The target is the sulfur reduction protein DsrE from Gammaproteobacteria: MTISNTKKDILVFAISDHAEAMRVAAGLTIFGHRVSCIFVDRHIEENAETIENAELLELCEIEPLSILDDANMQQIDQVQFRAELDKSNHILTI

The starting nanobody, numbered sequentially along its chain: QVQLQESGGGLVQAGGSLRLSCAVSGSIYSILAYGWYRQAPGKQREFVASINYYGEINYRDSVKGRFTISRDNAKNTVYLQMNSLKPEDTAVYYCNAWIRRSPDSLDWYPYWGQGTQVTVSS

Predicted starting complex, target first:
Amino acid sequence: MTISNTKKDILVFAISDHAEAMRVAAGLTIFGHRVSCIFVDRHIEENAETIENAELLELCEIEPLSILDDANMQQIDQVQFRAELDKSNHILTI
Amino acid sequence: QVQLQESGGGLVQAGGSLRLSCAVSGSIYSILAYGWYRQAPGKQREFVASINYYGEINYRDSVKGRFTISRDNAKNTVYLQMNSLKPEDTAVYYCNAWIRRSPDSLDWYPYWGQGTQVTVSS
Repeated sequence: MTISNTKKDILVFAISDHAEAMRVAAGLTIFGHRVSCIFVDRHIEENAETIENAELLELCEIEPLSILDDANMQQIDQVQFRAELDKSNHILTI
Repeated sequence: QVQLQESGGGLVQAGGSLRLSCAVSGSIYSILAYGWYRQAPGKQREFVASINYYGEINYRDSVKGRFTISRDNAKNTVYLQMNSLKPEDTAVYYCNAWIRRSPDSLDWYPYWGQGTQVTVSS
């Protein structure tokens, strides 16, 4: 028997630890949530762990977003950023 | 240490069936989700099927109605029954599990098996 949980709209801000933020964002989709991941403070860290976790995000159909101009991510403006905030039920900062 | 071990791959003719198994062993608190992924030569790894803690199941559209994911929570094992196999299903199949290592917070990590080859001949 399948038991469904209530789908939530979760926003993950990637600030302190980019690889962990990406891991957590990917894992939240396993519970059926809709997840956005926004990099806000600096360009994505470039290391083996973030490369691996970018692949996790692709597998989970999460497009990473940034308020900064980053070649590996879709840049969003203030209007798009507010829209992500307004639709979210929960915010995690990592 | 956590280990994922796939089995059940092999060579089969088109229209045939295979059943993959993946057993999780080691020191774990709980398993939150299982997934099956596959990678054909020269292609990116792609999602096939998943079953989460709540029993919610998802399939890649191209396998719906042909593949069935199931699990045995007592054995920490996930299965993939693959029926009506086609040559385009040929790939290395990887087991994935999201494993909670402690009762605390966000302590859950993805683990992968080494893969099992499935070859479907025409």

All structures and binding outcomes here are computer predictions, not laboratory measurements.

What does Pro110Tyr do in the binder's CDR3? Computed binding goes down sharply. The proline rests against target Arg23 and Leu56, whereas the mutant cannot be placed reliably on the target. A compact, rigid residue may fit here better than a large aromatic one.

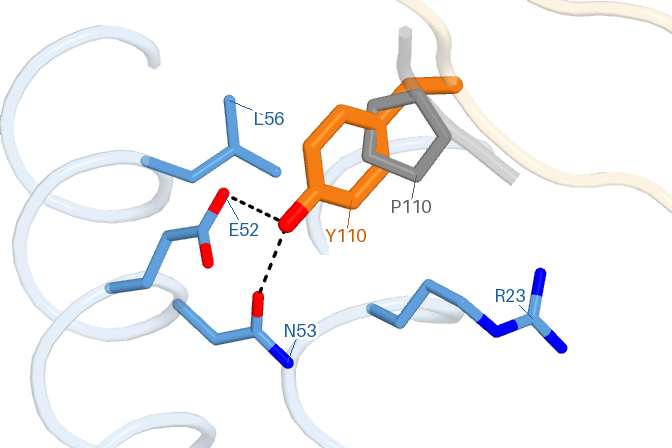
Pro110Tyr near target Arg23 and Leu56, with the old side chain gray, the new one orange and target residues blue. Only one of the repeated predictions is pictured each time, with dashes for its possible hydrogen bonds; the description keeps to bonds found in a majority of the models.

How does Tyr54Phe fare in CDR2? The modelled interaction gets stronger, and this mutant becomes the baseline. The ring keeps target Asn5 and Phe31 and adds Ile3 and Ser4, while binder Glu56 gains a salt bridge to target Lys7. Without its hydroxyl, the ring may settle more easily against this surface.

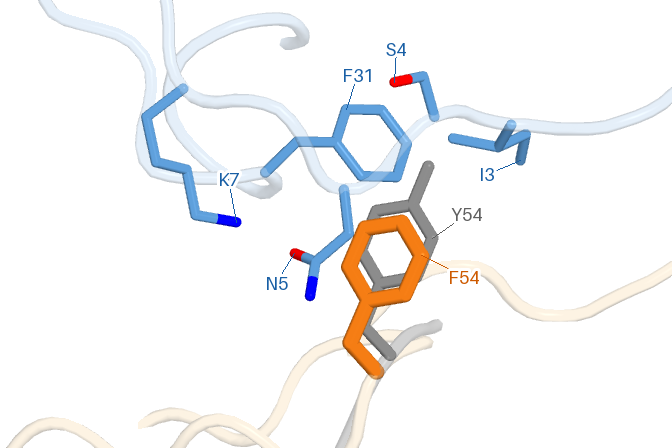
Tyr54Phe with target Ile3, Ser4, Asn5, Lys7 and Phe31.

What about Leu32Phe in CDR1? It is computed to be strongly unfavorable. The leucine touches target Phe31, and the phenylalanine also reaches Ile30. However, binder Ala33 loses target Ile30 and binder Phe54 loses target Phe31, suggesting that the bulkier ring displaces its neighbors.

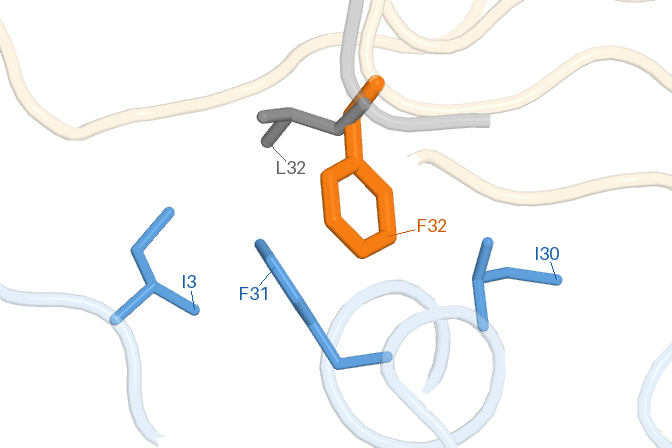
Leu32Phe with target Ile3, Ile30 and Phe31.

What happens with Ser105Arg in CDR3? Computed binding stays about the same, and the baseline is kept. The serine only grazes target Met1, and the arginine merely brushes Met1 and Leu92. Neither appears to contribute much in this pose.

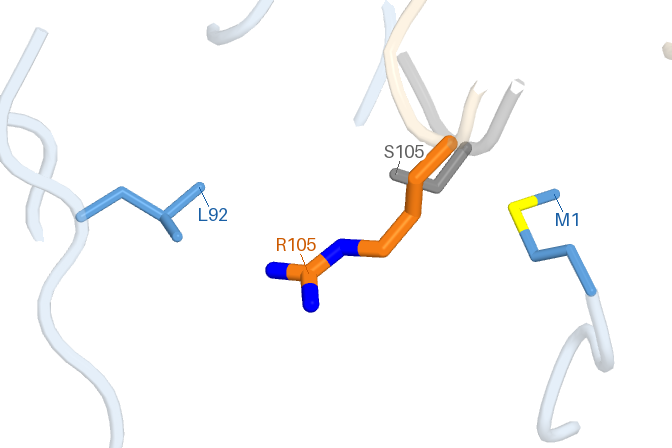
Ser105Arg with target Met1 and Leu92.

How does Tyr109Glu play out, also in CDR3? The modelled interaction gets much weaker. The tyrosine lies against target Arg23, but the mutant has no dependable bound position. Although glutamate could in principle pair with arginine, the aromatic face seems more useful than a negative charge.

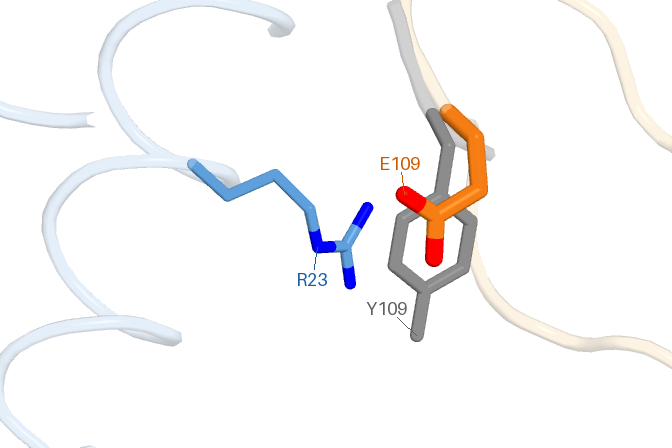
Tyr109Glu with target Arg23.

What does Arg100Ala do in the same loop? Computed binding goes up, and the mutation joins Tyr54Phe in the baseline. The arginine only skims target Met1 and Ile3, whereas the alanine sits against Met1. Binder Asn52 also picks up target Ile30. Removing a long, charged side chain plausibly lets the target's N-terminus approach more closely.

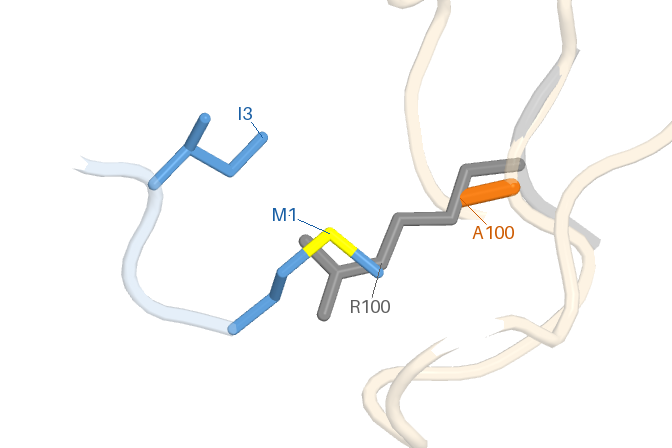
Arg100Ala with target Met1 and Ile3.

What is the effect of Leu32Asn in CDR1? It is computed to be favorable and is carried forward too. Both side chains touch target Phe31, so the gain may come from the surroundings. Binder Tyr29 now meets target Ile3, which binder Phe54 releases. Binder Asn52 gives up target Ile30, including a backbone hydrogen bond, for Phe31 and Gly32.

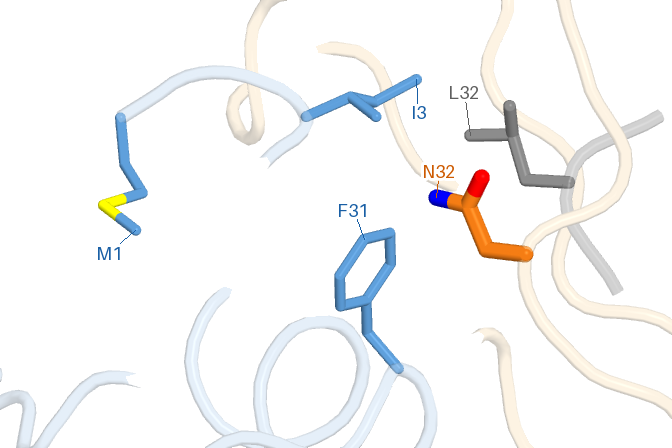
Leu32Asn with target Met1, Ile3 and Phe31.

How does the binder respond to Asp107Asn in CDR3? Computed binding drops steeply. Neither residue touches the target consistently, so direct contacts do not explain this. Binder Tyr29 and Asn52 lose their newly gained partners, hinting that the aspartate supports the pose indirectly.

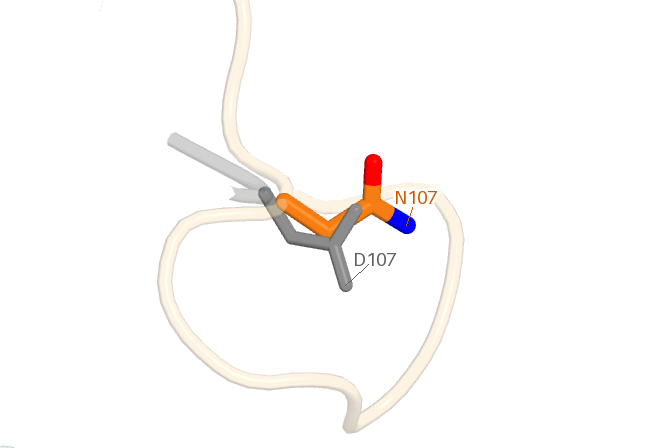
Asp107Asn, with no target residue close enough to be drawn.

What does Ser105Arg do on the present baseline? This time it is computed to be highly unfavorable. The serine now hydrogen-bonds to the backbone of target Met1, through both its backbone and its side chain, and touches Met1 and Leu28. Arginine keeps only a plain contact with Met1, and binder Pro103 loses its backbone hydrogen bond to target Ile3. A mutation that is neutral in one design can evidently be costly once the position has work to do.

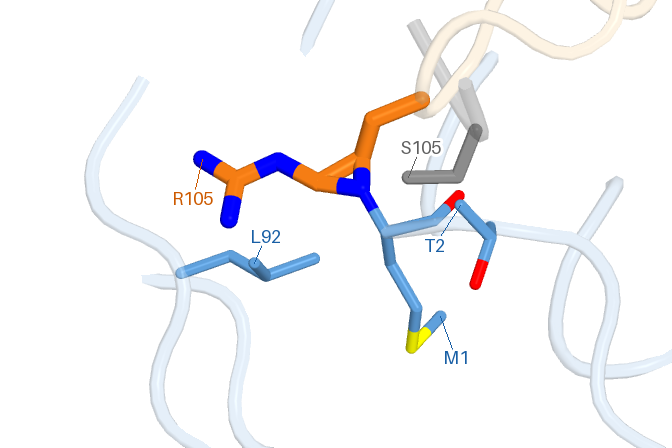
Ser105Arg with target Met1, Thr2 and Leu92, the old binder laid onto the new pose.

What follows from Glu56Asp in CDR2? The modelled interaction weakens greatly. Both acids form a salt bridge with target Lys7, but binder Tyr53 loses its backbone hydrogen bond to target Phe31, and binder Asn52 leaves target Gly32. The shorter side chain may hold the bridge only by shifting the loop.

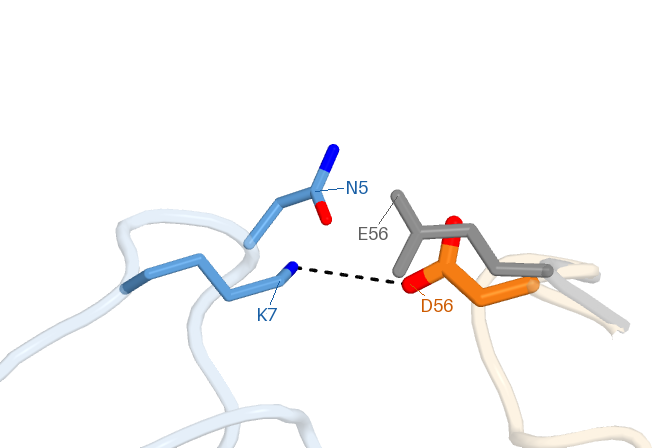
Glu56Asp with target Asn5 and Lys7, the old binder laid onto the new pose.

How does Trp108Phe fare in CDR3? Computed binding goes down. The tryptophan spans target Ile3, Gly27, Leu28 and Phe31, while its backbone hydrogen-bonds to Arg23. Phenylalanine keeps that bond but loses Ile3 and Phe31. The larger ring system probably helps by bridging the target's helix and N-terminal segment.

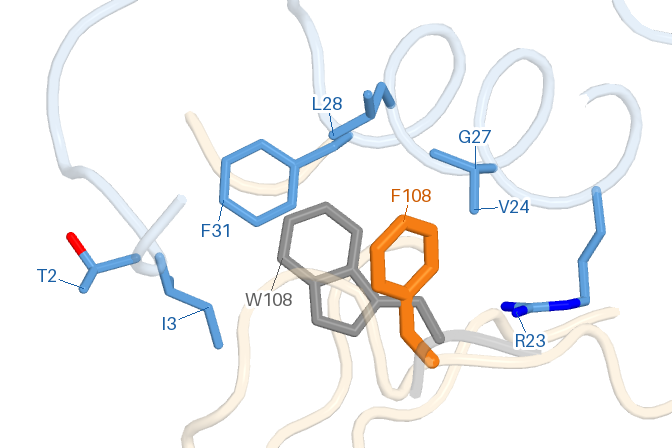
Trp108Phe with target Thr2, Ile3, Arg23, Val24, Gly27, Leu28 and Phe31.

What about Pro110Phe, nearby in CDR3? The modelled interaction becomes far weaker. The proline touches target Leu56, and phenylalanine adds Ile30, yet binder Tyr29, Tyr53 and Pro103 all lose target Ile3. As with tyrosine here, an aromatic ring seems to disturb the wider fit.

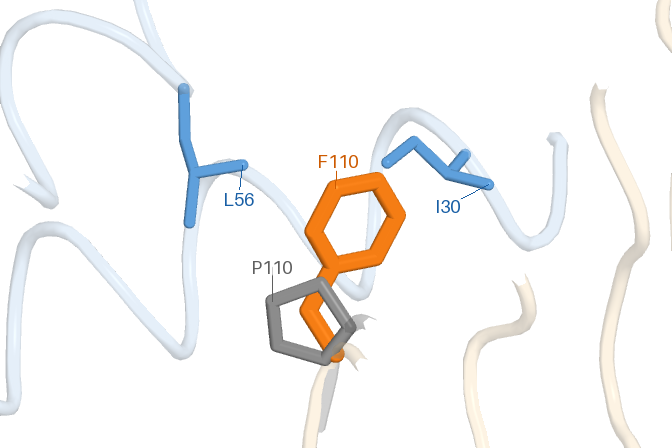
Pro110Phe with target Ile30 and Leu56.

What happens with Asn52Thr in CDR2? Computed binding falls a long way. The asparagine contacts target Phe31 and Gly32, and threonine keeps only Phe31. The backbone hydrogen bond between binder Tyr53 and target Phe31 also disappears, perhaps because the branched side chain shifts the loop.

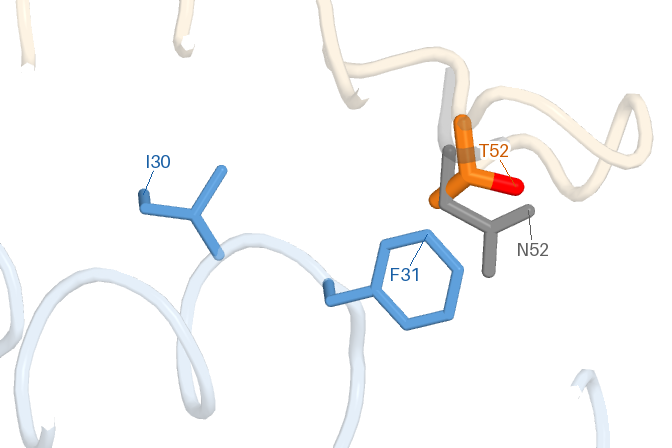
Asn52Thr with target Ile30 and Phe31, the old binder laid onto the new pose.

What does Tyr53Asp do one position along? It is computed to be unfavorable. The tyrosine leans on target Ile3 and Phe31 and shares a backbone hydrogen bond with Phe31, while aspartate makes no lasting contact. A short, charged side chain is probably a poor partner for these hydrophobic residues.

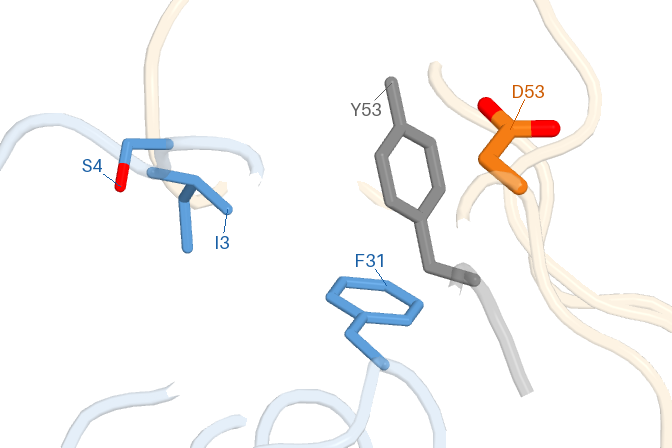
Tyr53Asp with target Ile3, Ser4 and Phe31.

How does Asn32Ser turn out in CDR1? Computed binding goes down markedly. Serine still touches target Phe31, but CDR3 loosens: binder Trp98, Pro103 and Ser105 lose target Arg23, Ile3 and Leu28, respectively. Local contacts leave this unexplained, though asparagine may offer a balance of size and polarity that serine, leucine and phenylalanine lack.

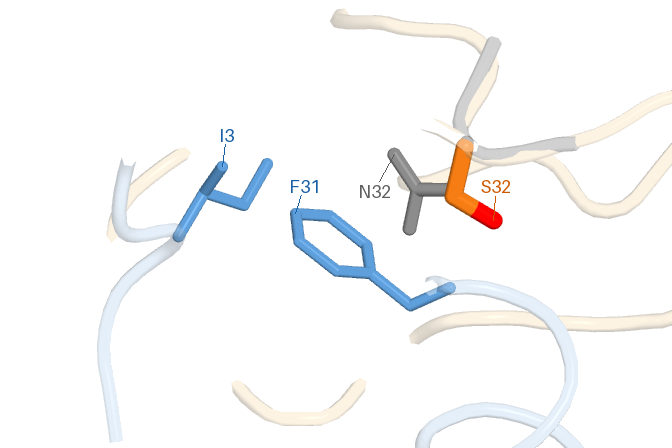
Asn32Ser with target Ile3 and Phe31.

What is the result of Phe54Tyr in CDR2? The modelled interaction gets much weaker. The phenylalanine now covers target Asn5, Thr6, Lys7, Phe31 and Gly32. Tyrosine gains a hydrogen bond to the backbone of target Ile3 but retains only Asn5 and Phe31 from that patch. The hydroxyl may draw the ring out of its better position, consistent with the earlier swap in the other direction.

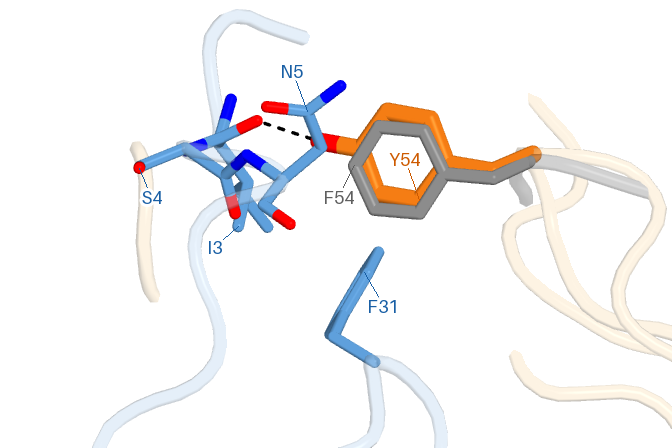
Phe54Tyr with target Ile3, Ser4, Asn5 and Phe31, the old binder laid onto the new pose.

The best design overall is Leu32Asn + Tyr54Phe + Arg100Ala, with a confidently modelled interface and computed binding far above that of the start: QVQLQESGGGLVQAGGSLRLSCAVSGSIYSINAYGWYRQAPGKQREFVASINYFGEINYRDSVKGRFTISRDNAKNTVYLQMNSLKPEDTAVYYCNAWIARSPDSLDWYPYWGQGTQVTVSS

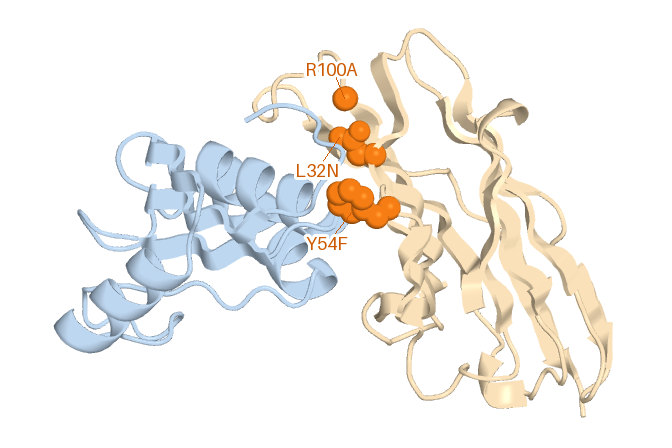
The whole final complex, with the target pale blue, the binder pale orange and the side chains that differ from the start as orange spheres.

So what does this target want from a binder? Along its helical surface, the predictions favor broad aromatic side chains: binder Trp108 over target Gly27, Leu28 and Phe31, and binder Tyr109 against target Arg23, with the compact binder Pro110 beside target Leu56. Binder Trp98 also covers this surface, and framework Tyr37 and Trp112 meet target Leu59, though these three are untested.

Around target Phe31 and the N-terminal segment, the predictions favor binder asparagines at 32 and 52, aromatic Tyr53, hydroxyl-free Phe54, and the full reach of Glu56 toward target Lys7. Small binder residues, Ala100 and Ser105, suit the approach to target Met1, and Asp107 is worth keeping despite having no steady contact.

The predictions argue against aromatic rings at binder positions 32 and 110, arginine at 100 and 105, acids at 53 and 109, and smaller side chains in place of Asn32, Glu56 or Trp108. An extra local contact is a poor trade when it comes with losses around target Ile3 and Phe31.